The target is a type II toxin-antitoxin system HigB family toxin from Deinococcus.

Target sequence: MTRSHRRARVIARPKLNEFKEKYPEAADALDNWEDTVTSLSFSTFQELHAQINTVDLVNGVHLVFNIMGNRYRLITGVYWGHPAIYLKEFFTHKEYDQWSAEQRTDRAKKAAKGTKKGGK

Starting antibody Fv, numbered sequentially along each chain: VH: DVQLVESGGGLVQPGGSRKLSCAASGFTFRKNGIHWVRQAPEKGLEWVAYIRRRDGKAYYADTVKGRFTISRDNPKNTLFLQMTSLRSEDTAMYYCAREMFPGIFQPPGADVWGAGTTVTVSS VL: DIQLTQSPASLAVSLGQRVTISCRASESVSEADDKLLQWYQQKPGQPPKLLIYAASSLASGVPARFSGSGSGTDFSLNIHPVEEDDIAMYFCQQFFKLPHTFGGGTKLEIK

The two are predicted to dock like this:
């Protein structure tokens, strides 16, 4: 199903360059990722996943891509309307596990501050 | 038909210069990394140089650093290796090899090689 | 730089036998499940040909009698059964980090 005919945009180039500086071994793989995703049209996660079966949607808000097999994780946000993919973080597998755990802790702290009974 | 064709080799005096070319056809050159690899007579393979396809950052083996310069001309589908201050140890068959990702986001390999061009550094 | 040590440097076997070629890295060329080690075959007068990528994945058109295994620092190329067409040099290469170094090579001959 091709409800959107627009190619995805990646936002922004300075952030992608930052990732390539951080992990030079991944630079061509990140460029291949960008070429791949900007060649795609999708309006839902289901449509994206049908084209890239290794992408995950995390916490309903982040698209997480595997780069160079399992070696790296590319953390992005998404706006489905155009679509646009927003670069957020680029981690090794180990760094991603730490980041993931920190996200859960921060959510728990925010929920505890927001209500006496906890929250979402 | 995916091809890489090296040229520009030959006999050169120690201390001399030589510029090698690698002409690509049958694939989208600007979307692939290409490496230079050399092989001295009856010896093993030595990785020489690599240039990133998009931003042009170059990497070199320590054995050639400061003497060799890799470059690419994407409109002409051509990779170059400018060699200067040549030594007898640089005598080798020089190959270019295409960096290819065998699947979406999988690790790369060097899947296509040219036939090579020979550089002989001799007095 | 990551040093790759191949063994043996040469060997001669009879047709139909099994060959195992070792490649040892001076530091790990694996992270998580990914093994950034390739094997190449080079016949006399020819450029290298990719046999195995990611330590164990066969390249397109490579016969199933070739296989690769290993992780971390220790890798092997296996050929069984050996055929006359397998007379060649064999090289490992790591793509884990720059410079992308090669092993010293292993020459395979038929008795």
């Amino acid at each position: 199903m091709t409800r959107s005919h627009r190619r995805a945009r990646v936002i922004a180039r300075p952030k992608l360059n930052e990732f390539k500086e951080k992990y030079p071994e991944a630079a061509d793989a990140l460029d291949n990722w960008e070429d791949t995703v900007t060649s795609l049209s999708f309006s839902t996660f289901q449509e994206l996943h049908a084209q890239i079966n290794t992408v995950d949607l995390v916490n309903g808000v982040h698209l997480v891509f595997n780069i160079m097999g399992n070696r790296y994780r590319l953390i992005t946000g998404v706006y489905w309307g155009h679509p646009a993919i927003y670069l957020k973080e680029f981690f090794t597998h180990k760094e991603y596990d730490q980041w993931s755990a920190e996200q859960r802790t921060d959510r728990a702290k925010k929920a505890a501050k927001g209500t006496k009974k906890g929250g979402k | 038909d995916v091809q890489l064709v090296e040229s520009g080799g030959g006999l050169v005096q120690p201390g001399g210069s030589r510029k090698l070319s690698c002409a690509a056809s049958g694939f989208t050159f600007r979307k692939n990394g290409i490496h230079w690899v050399r092989q001295a007579p009856e010896k093993g393979l030595e990785w020489v140089a690599y240039i990133r396809r998009r931003d042009g950052k170059a990497y070199y083996a320590d054995t050639v650093k400061g003497r060799f310069t890799i470059s690419r001309d994407n409109p002409k589908n051509t990779l170059f290796l400018q060699m200067t201050s040549l030594r007898s140890e640089d005598t080798a068959m020089y190959y270019c090899a295409r960096e290819m990702f065998p699947g979406i986001f999988q690790p790369p390999g060097a899947d296509v090689w040219g036939a090579g061009t020979t550089v002989t550094v001799s007095s | 730089d990551i040093q790759l040590t191949q063994s043996p440097a040469s060997l001669a076997v009879s047709l139909g036998q099994r060959v195992t070629i070792s490649c040892r890295a001076s530091e790990s060329v694996s992270e998580a499940d990914d093994k950034l080690l390739q094997w190449y075959q080079q016949k006399p007068g020819q450029p290298p040909k990719l046999l195995i990528y990611a330590a164990s994945s066969l390249a397109s058109g490579v016969p199933a009698r070739f296989s690769g295994s290993g992780s971390g620092t220790d890798f092997s190329l296996n050929i069984h059964p050996v055929e006359e067409d397998d007379i060649a040099m064999y090289f490992c290469q790591q793509f884990f980090k720059l410079p992308h170094t090669f092993g010293g090579g292993t020459k395979l001959e038929i008795k």

All structures and binding outcomes here are computed predictions, and none has been measured in an assay.

In the first mutant, VL F95D appears to compromise predicted binding. Phe95, in CDR-L3, only grazes the target's Glu25, and with Asp there the model cannot place the antibody reliably. A carboxylate near Glu25 may be repelled, or the aromatic ring may be needed to support the loop. The starting Fv remains the working design.

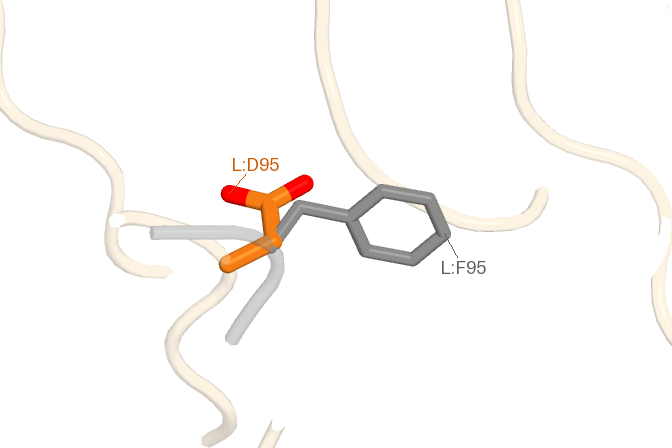
VL F95D, with no target residue near enough to draw; close-ups show the old side chain in gray, the new one in orange and target residues in blue. Each close-up shows one of several predicted models, with close polar atoms joined by dashes; the text counts only contacts that most of the models share.

The modelled interaction between the target and the VH Y59W mutant suffers. Tyr59, in CDR-H2, lightly brushes the target's Pro24, and the Trp version yields no dependable complex. The larger indole may fit poorly here, though so faint a contact explains little. Tyr59 stays.

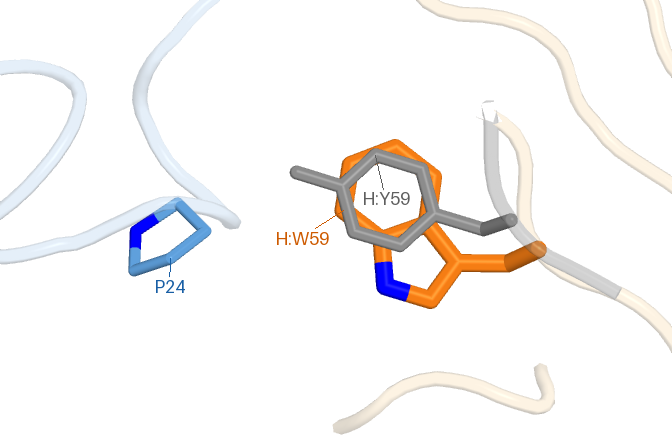
VH Y59W beside the target's Pro24.

With VL L36I, the complex is predicted to hold about as well as before. Leu36, in CDR-L1, rests against the target's Arg71. Ile is equally large and similarly hydrophobic, which could account for the tie, but the mutant's placement is uncertain and its contacts cannot be read. The change is not kept.

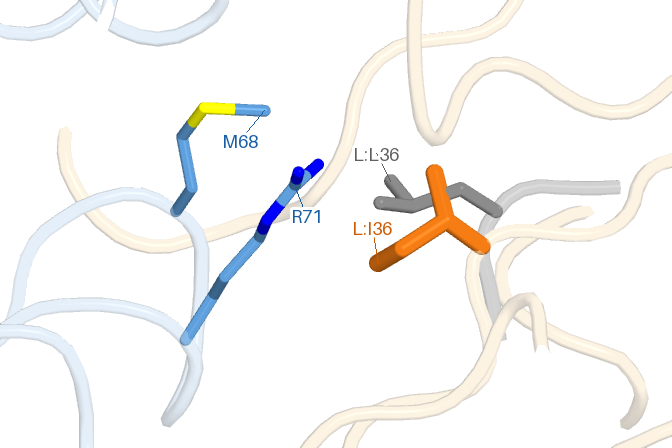
VL L36I with the target's Met68 and Arg71.

If VL L36Y and VL F96P are introduced together, binding is expected to weaken. Both original residues lie against the target's Arg71, and Phe96, in CDR-L3, also hydrogen-bonds to it through its backbone. Proline removes the ring and constrains that backbone, so it is a plausible culprit. However, the mutant has no trustworthy binding geometry and the effect of Tyr36 cannot be separated out. Both changes are dropped.

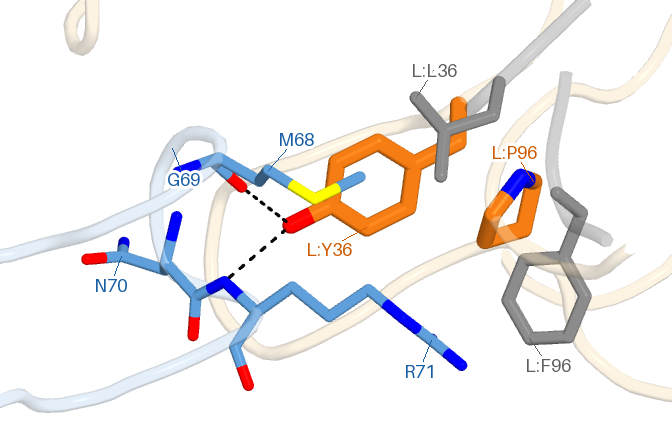
VL L36Y and VL F96P near the target's Met68, Gly69, Asn70 and Arg71.

The modelled interface after VH P108A and VL F96H is plausibly less stable. Pro108, in CDR-H3, makes only marginal contact with the target's Met68, while Phe96 lies against Arg71. Ala may loosen the loop, and His offers the arginine a smaller, more polar ring. The model does not settle on a pose, and either change could be responsible, so the working design keeps both original residues.

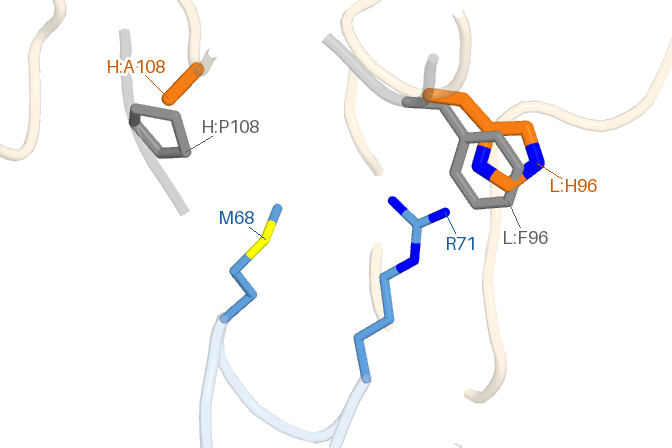
VH P108A and VL F96H, laid onto the earlier design's pose, with the target's Met68 and Arg71.

Against the target, the mutant carrying VH R53D and VL D33P is predicted to perform worse than the working design. Arg53, in CDR-H2, forms a salt bridge with the target's Asp35, hydrogen-bonds to Asn32 and the backbone of Asp31, and leans on Asp31 as well. VL Asp33, in CDR-L1, just reaches the target's Asn70. No reliable complex emerges for the mutant. Turning a positive charge negative against an acidic helix is the likelier cause, although the proline may contribute. Neither change is carried forward.

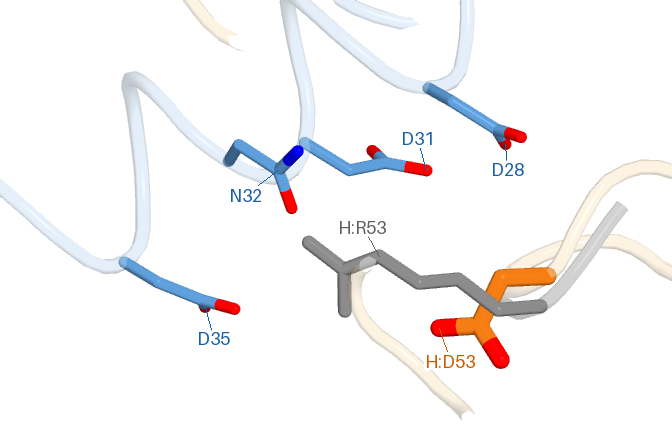
VH R53D facing the target's Asp28, Asp31, Asn32 and Asp35.

In the predictions, VL L36F appears to boost binding. Where Leu met only the target's Arg71, Phe lies against both Arg71 and Met68. A flat aromatic ring suits methionine and arginine side chains, and its reach probably explains why it helps where Ile does not. The earlier Tyr came paired with F96P, so it says little about rings at this position. The gain comes despite the loss of a hydrogen bond from VL Asp34 to the backbone of Arg71, and this mutant becomes the working design.

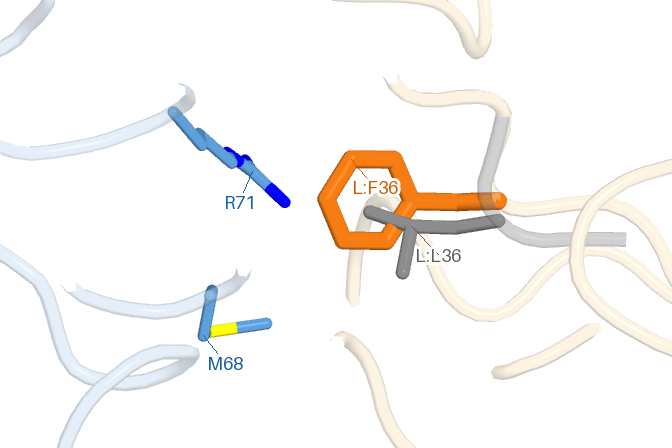
VL L36F with the target's Met68 and Arg71.

The predicted interaction between the target and the VL A32V mutant is essentially unaffected. Ala32, in CDR-L1, skims the target's Asn70 and His93. Val contacts both more fully, and VL Glu31 also comes to rest on His93. The added contact brings no evident benefit, perhaps because a hydrophobic group gains little against these polar residues. Ala32 is retained.

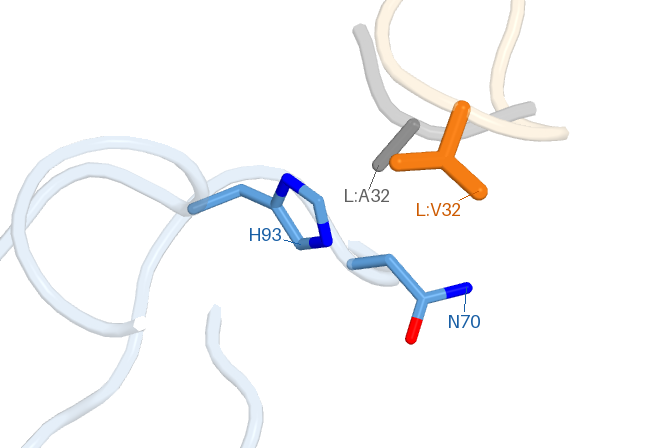
VL A32V next to the target's Asn70 and His93.

After VH Q106L, the modelled complex stays about as strong as before. Gln and Leu at this CDR-H3 position both make only glancing contact with the target's Met68 and Gly69. The side chain seems too peripheral for its polarity to matter much, and the working design keeps Gln.

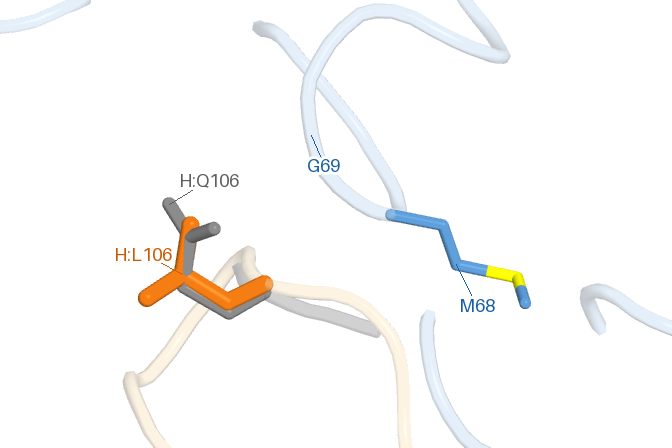
VH Q106L near the target's Met68 and Gly69.

If VH K57S is introduced, binding is predicted to weaken sharply. In the working design, Lys57 of CDR-H2 forms a salt bridge with the target's Glu21. Ser is uncharged and too short to replace it, and the mutant cannot be positioned with confidence. As this is a lone change, it suggests that the long, positive side chain matters a good deal. Lys57 stays.

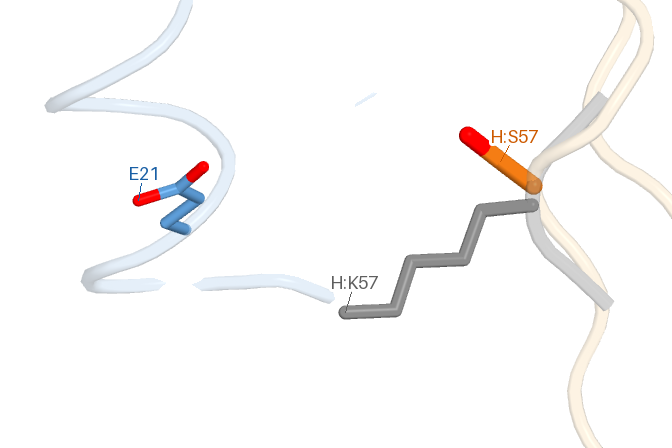
VH K57S opposite the target's Glu21.

The computed interface after VH F105I is plausibly less stable. Phe105, in CDR-H3, nestles against the target's Trp33, Ile52 and Ile67, while its backbone hydrogen-bonds to the backbone of Met68 and Gly69. With Ile, the binding mode becomes uncertain. A shorter, branched side chain probably fills this hydrophobic site less well and may disturb the backbone pairing, so Phe is kept.

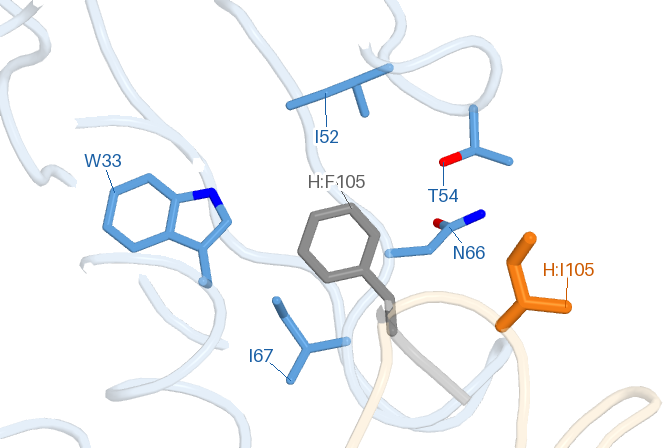
VH F105I, laid onto the earlier design's pose, among the target's Trp33, Ile52, Thr54, Asn66 and Ile67.

Against the target, the VL D34T mutant is predicted to perform far better than the working design. Thr34, in CDR-L1, does what Asp did, sitting against the target's Gly69 and hydrogen-bonding to the backbone of Asn70. The differences lie elsewhere: VL Ala32 gains a backbone hydrogen bond to Asn70, VH Arg53 gains one to the target's Asp28, and VH Ile104 loses contact with the target's Thr36. A neutral hydroxyl may be easier to bury against this loop than a carboxylate, letting the Fv seat better, though the local contacts alone do not explain so large a gain. This mutant becomes the working design.

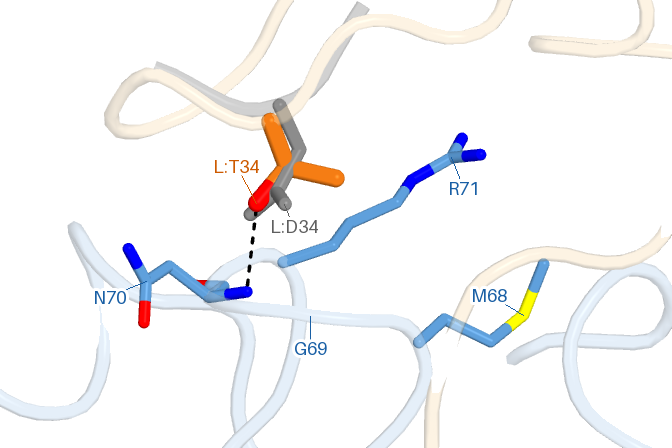
VL D34T along the target's Met68, Gly69, Asn70 and Arg71.

According to the model, VH I104L together with VL H100Y appears to improve binding. In CDR-H3, Ile104 only skirts the target's Gln51, whereas Leu settles against Thr36 and Ile52, beside the site occupied by Phe105. In CDR-L3, His100 hydrogen-bonds to the target's Glu25, and Tyr trades that bond for side-chain packing. VH Pro108 also closes onto Met68. Better hydrophobic fit around CDR-H3 is a reasonable explanation, but neither change is tested alone, so neither can take the credit. Both enter the working design.

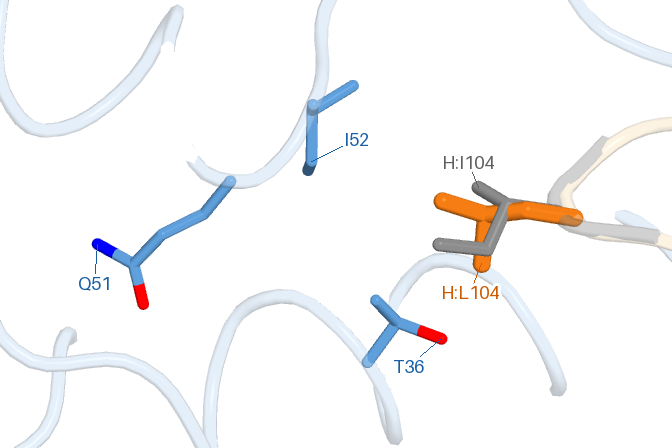
VH I104L with the target's Thr36, Gln51 and Ile52.

The interaction between the target and the mutant with VH P107V and VL L98I is predicted to be much the same. Pro107, in CDR-H3, now only brushes the target's Met68 and Gly69, and Val brushes just Met68. Ile98, in CDR-L3, keeps both the packing and the backbone hydrogen bond that Leu makes with the target's Glu25. The contacts hardly move, which fits the tie, and neither change is adopted.

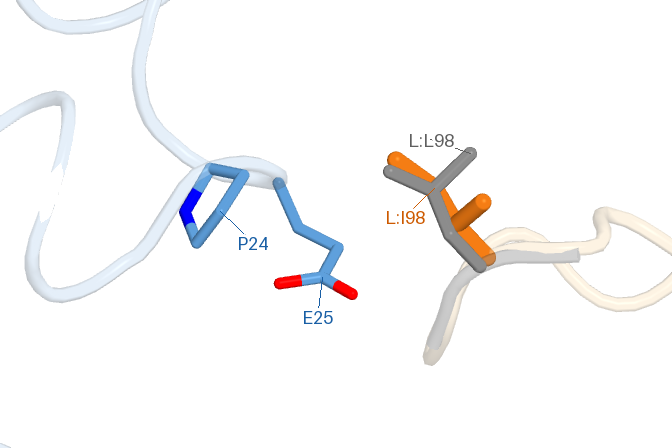
VL L98I beside the target's Pro24 and Glu25.

Owing to VH F101I, the modelled complex weakens. Phe101, in CDR-H3, spans Asp28, Ala29 and Asn32 on the target's helix. Ile still meets Asp28 and Ala29 but no longer reaches Asn32, and VH Glu99 loses its contact with Asp28. The broad ring seems to cover the helix in a way that the smaller side chain cannot, so Phe101 stays.

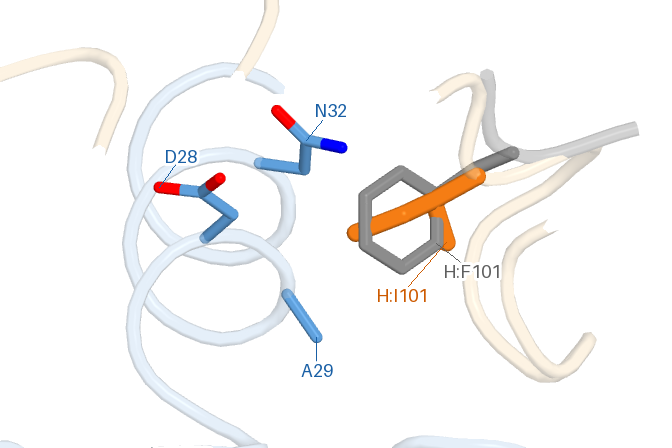
VH F101I against the target's Asp28, Ala29 and Asn32.

The best design overall carries VH I104L with VL D34T, L36F and H100Y. It is predicted to bind far better than the starting Fv, and its interface is modelled with confidence.

Final sequence: VH: DVQLVESGGGLVQPGGSRKLSCAASGFTFRKNGIHWVRQAPEKGLEWVAYIRRRDGKAYYADTVKGRFTISRDNPKNTLFLQMTSLRSEDTAMYYCAREMFPGLFQPPGADVWGAGTTVTVSS VL: DIQLTQSPASLAVSLGQRVTISCRASESVSEADTKFLQWYQQKPGQPPKLLIYAASSLASGVPARFSGSGSGTDFSLNIHPVEEDDIAMYFCQQFFKLPYTFGGGTKLEIK

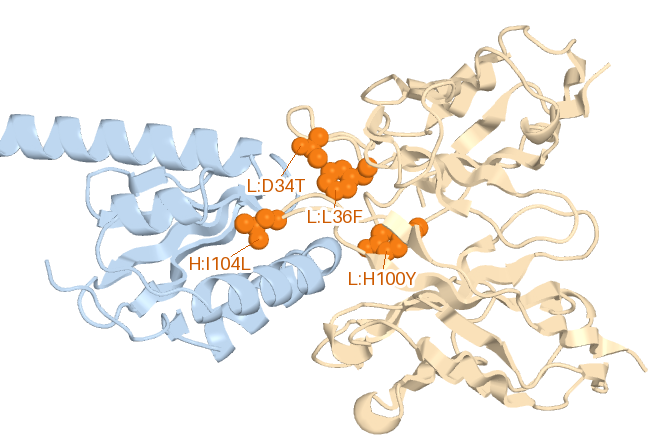
The whole final complex, with the target in pale blue, the binder in pale orange and the side chains that differ from the start as orange spheres.

The predictions favor a binder that meets the target's acidic helical surface with long, positive side chains. VH Arg53 and Arg54 serve the patch formed by Asp31, Glu34 and Asp35, and VH Lys57 pairs with Glu21, although only Lys57 is tested alone. They also favor aromatic rings at VH 101, over Asp28, Ala29 and Asn32, and at VH 105, against Trp33, Ile52 and Ile67, with VH Leu104 alongside.

Along the target's loop from Met68 to Arg71, the favored arrangement is Phe at VL 36, the original Phe at VL 96, and a small, neutral hydrogen-bonding Thr at VL 34. VL Leu98 and Tyr100 cover Glu25. Changes to avoid include removing positive charge from CDR-H2, replacing either CDR-H3 phenylalanine with Ile, enlarging VH Tyr59 to Trp and placing Asp at VL 95. The hydrophobic substitutions tried at VL 32 and 98 and at VH 106 and 107 are tolerated but bring no predicted gain.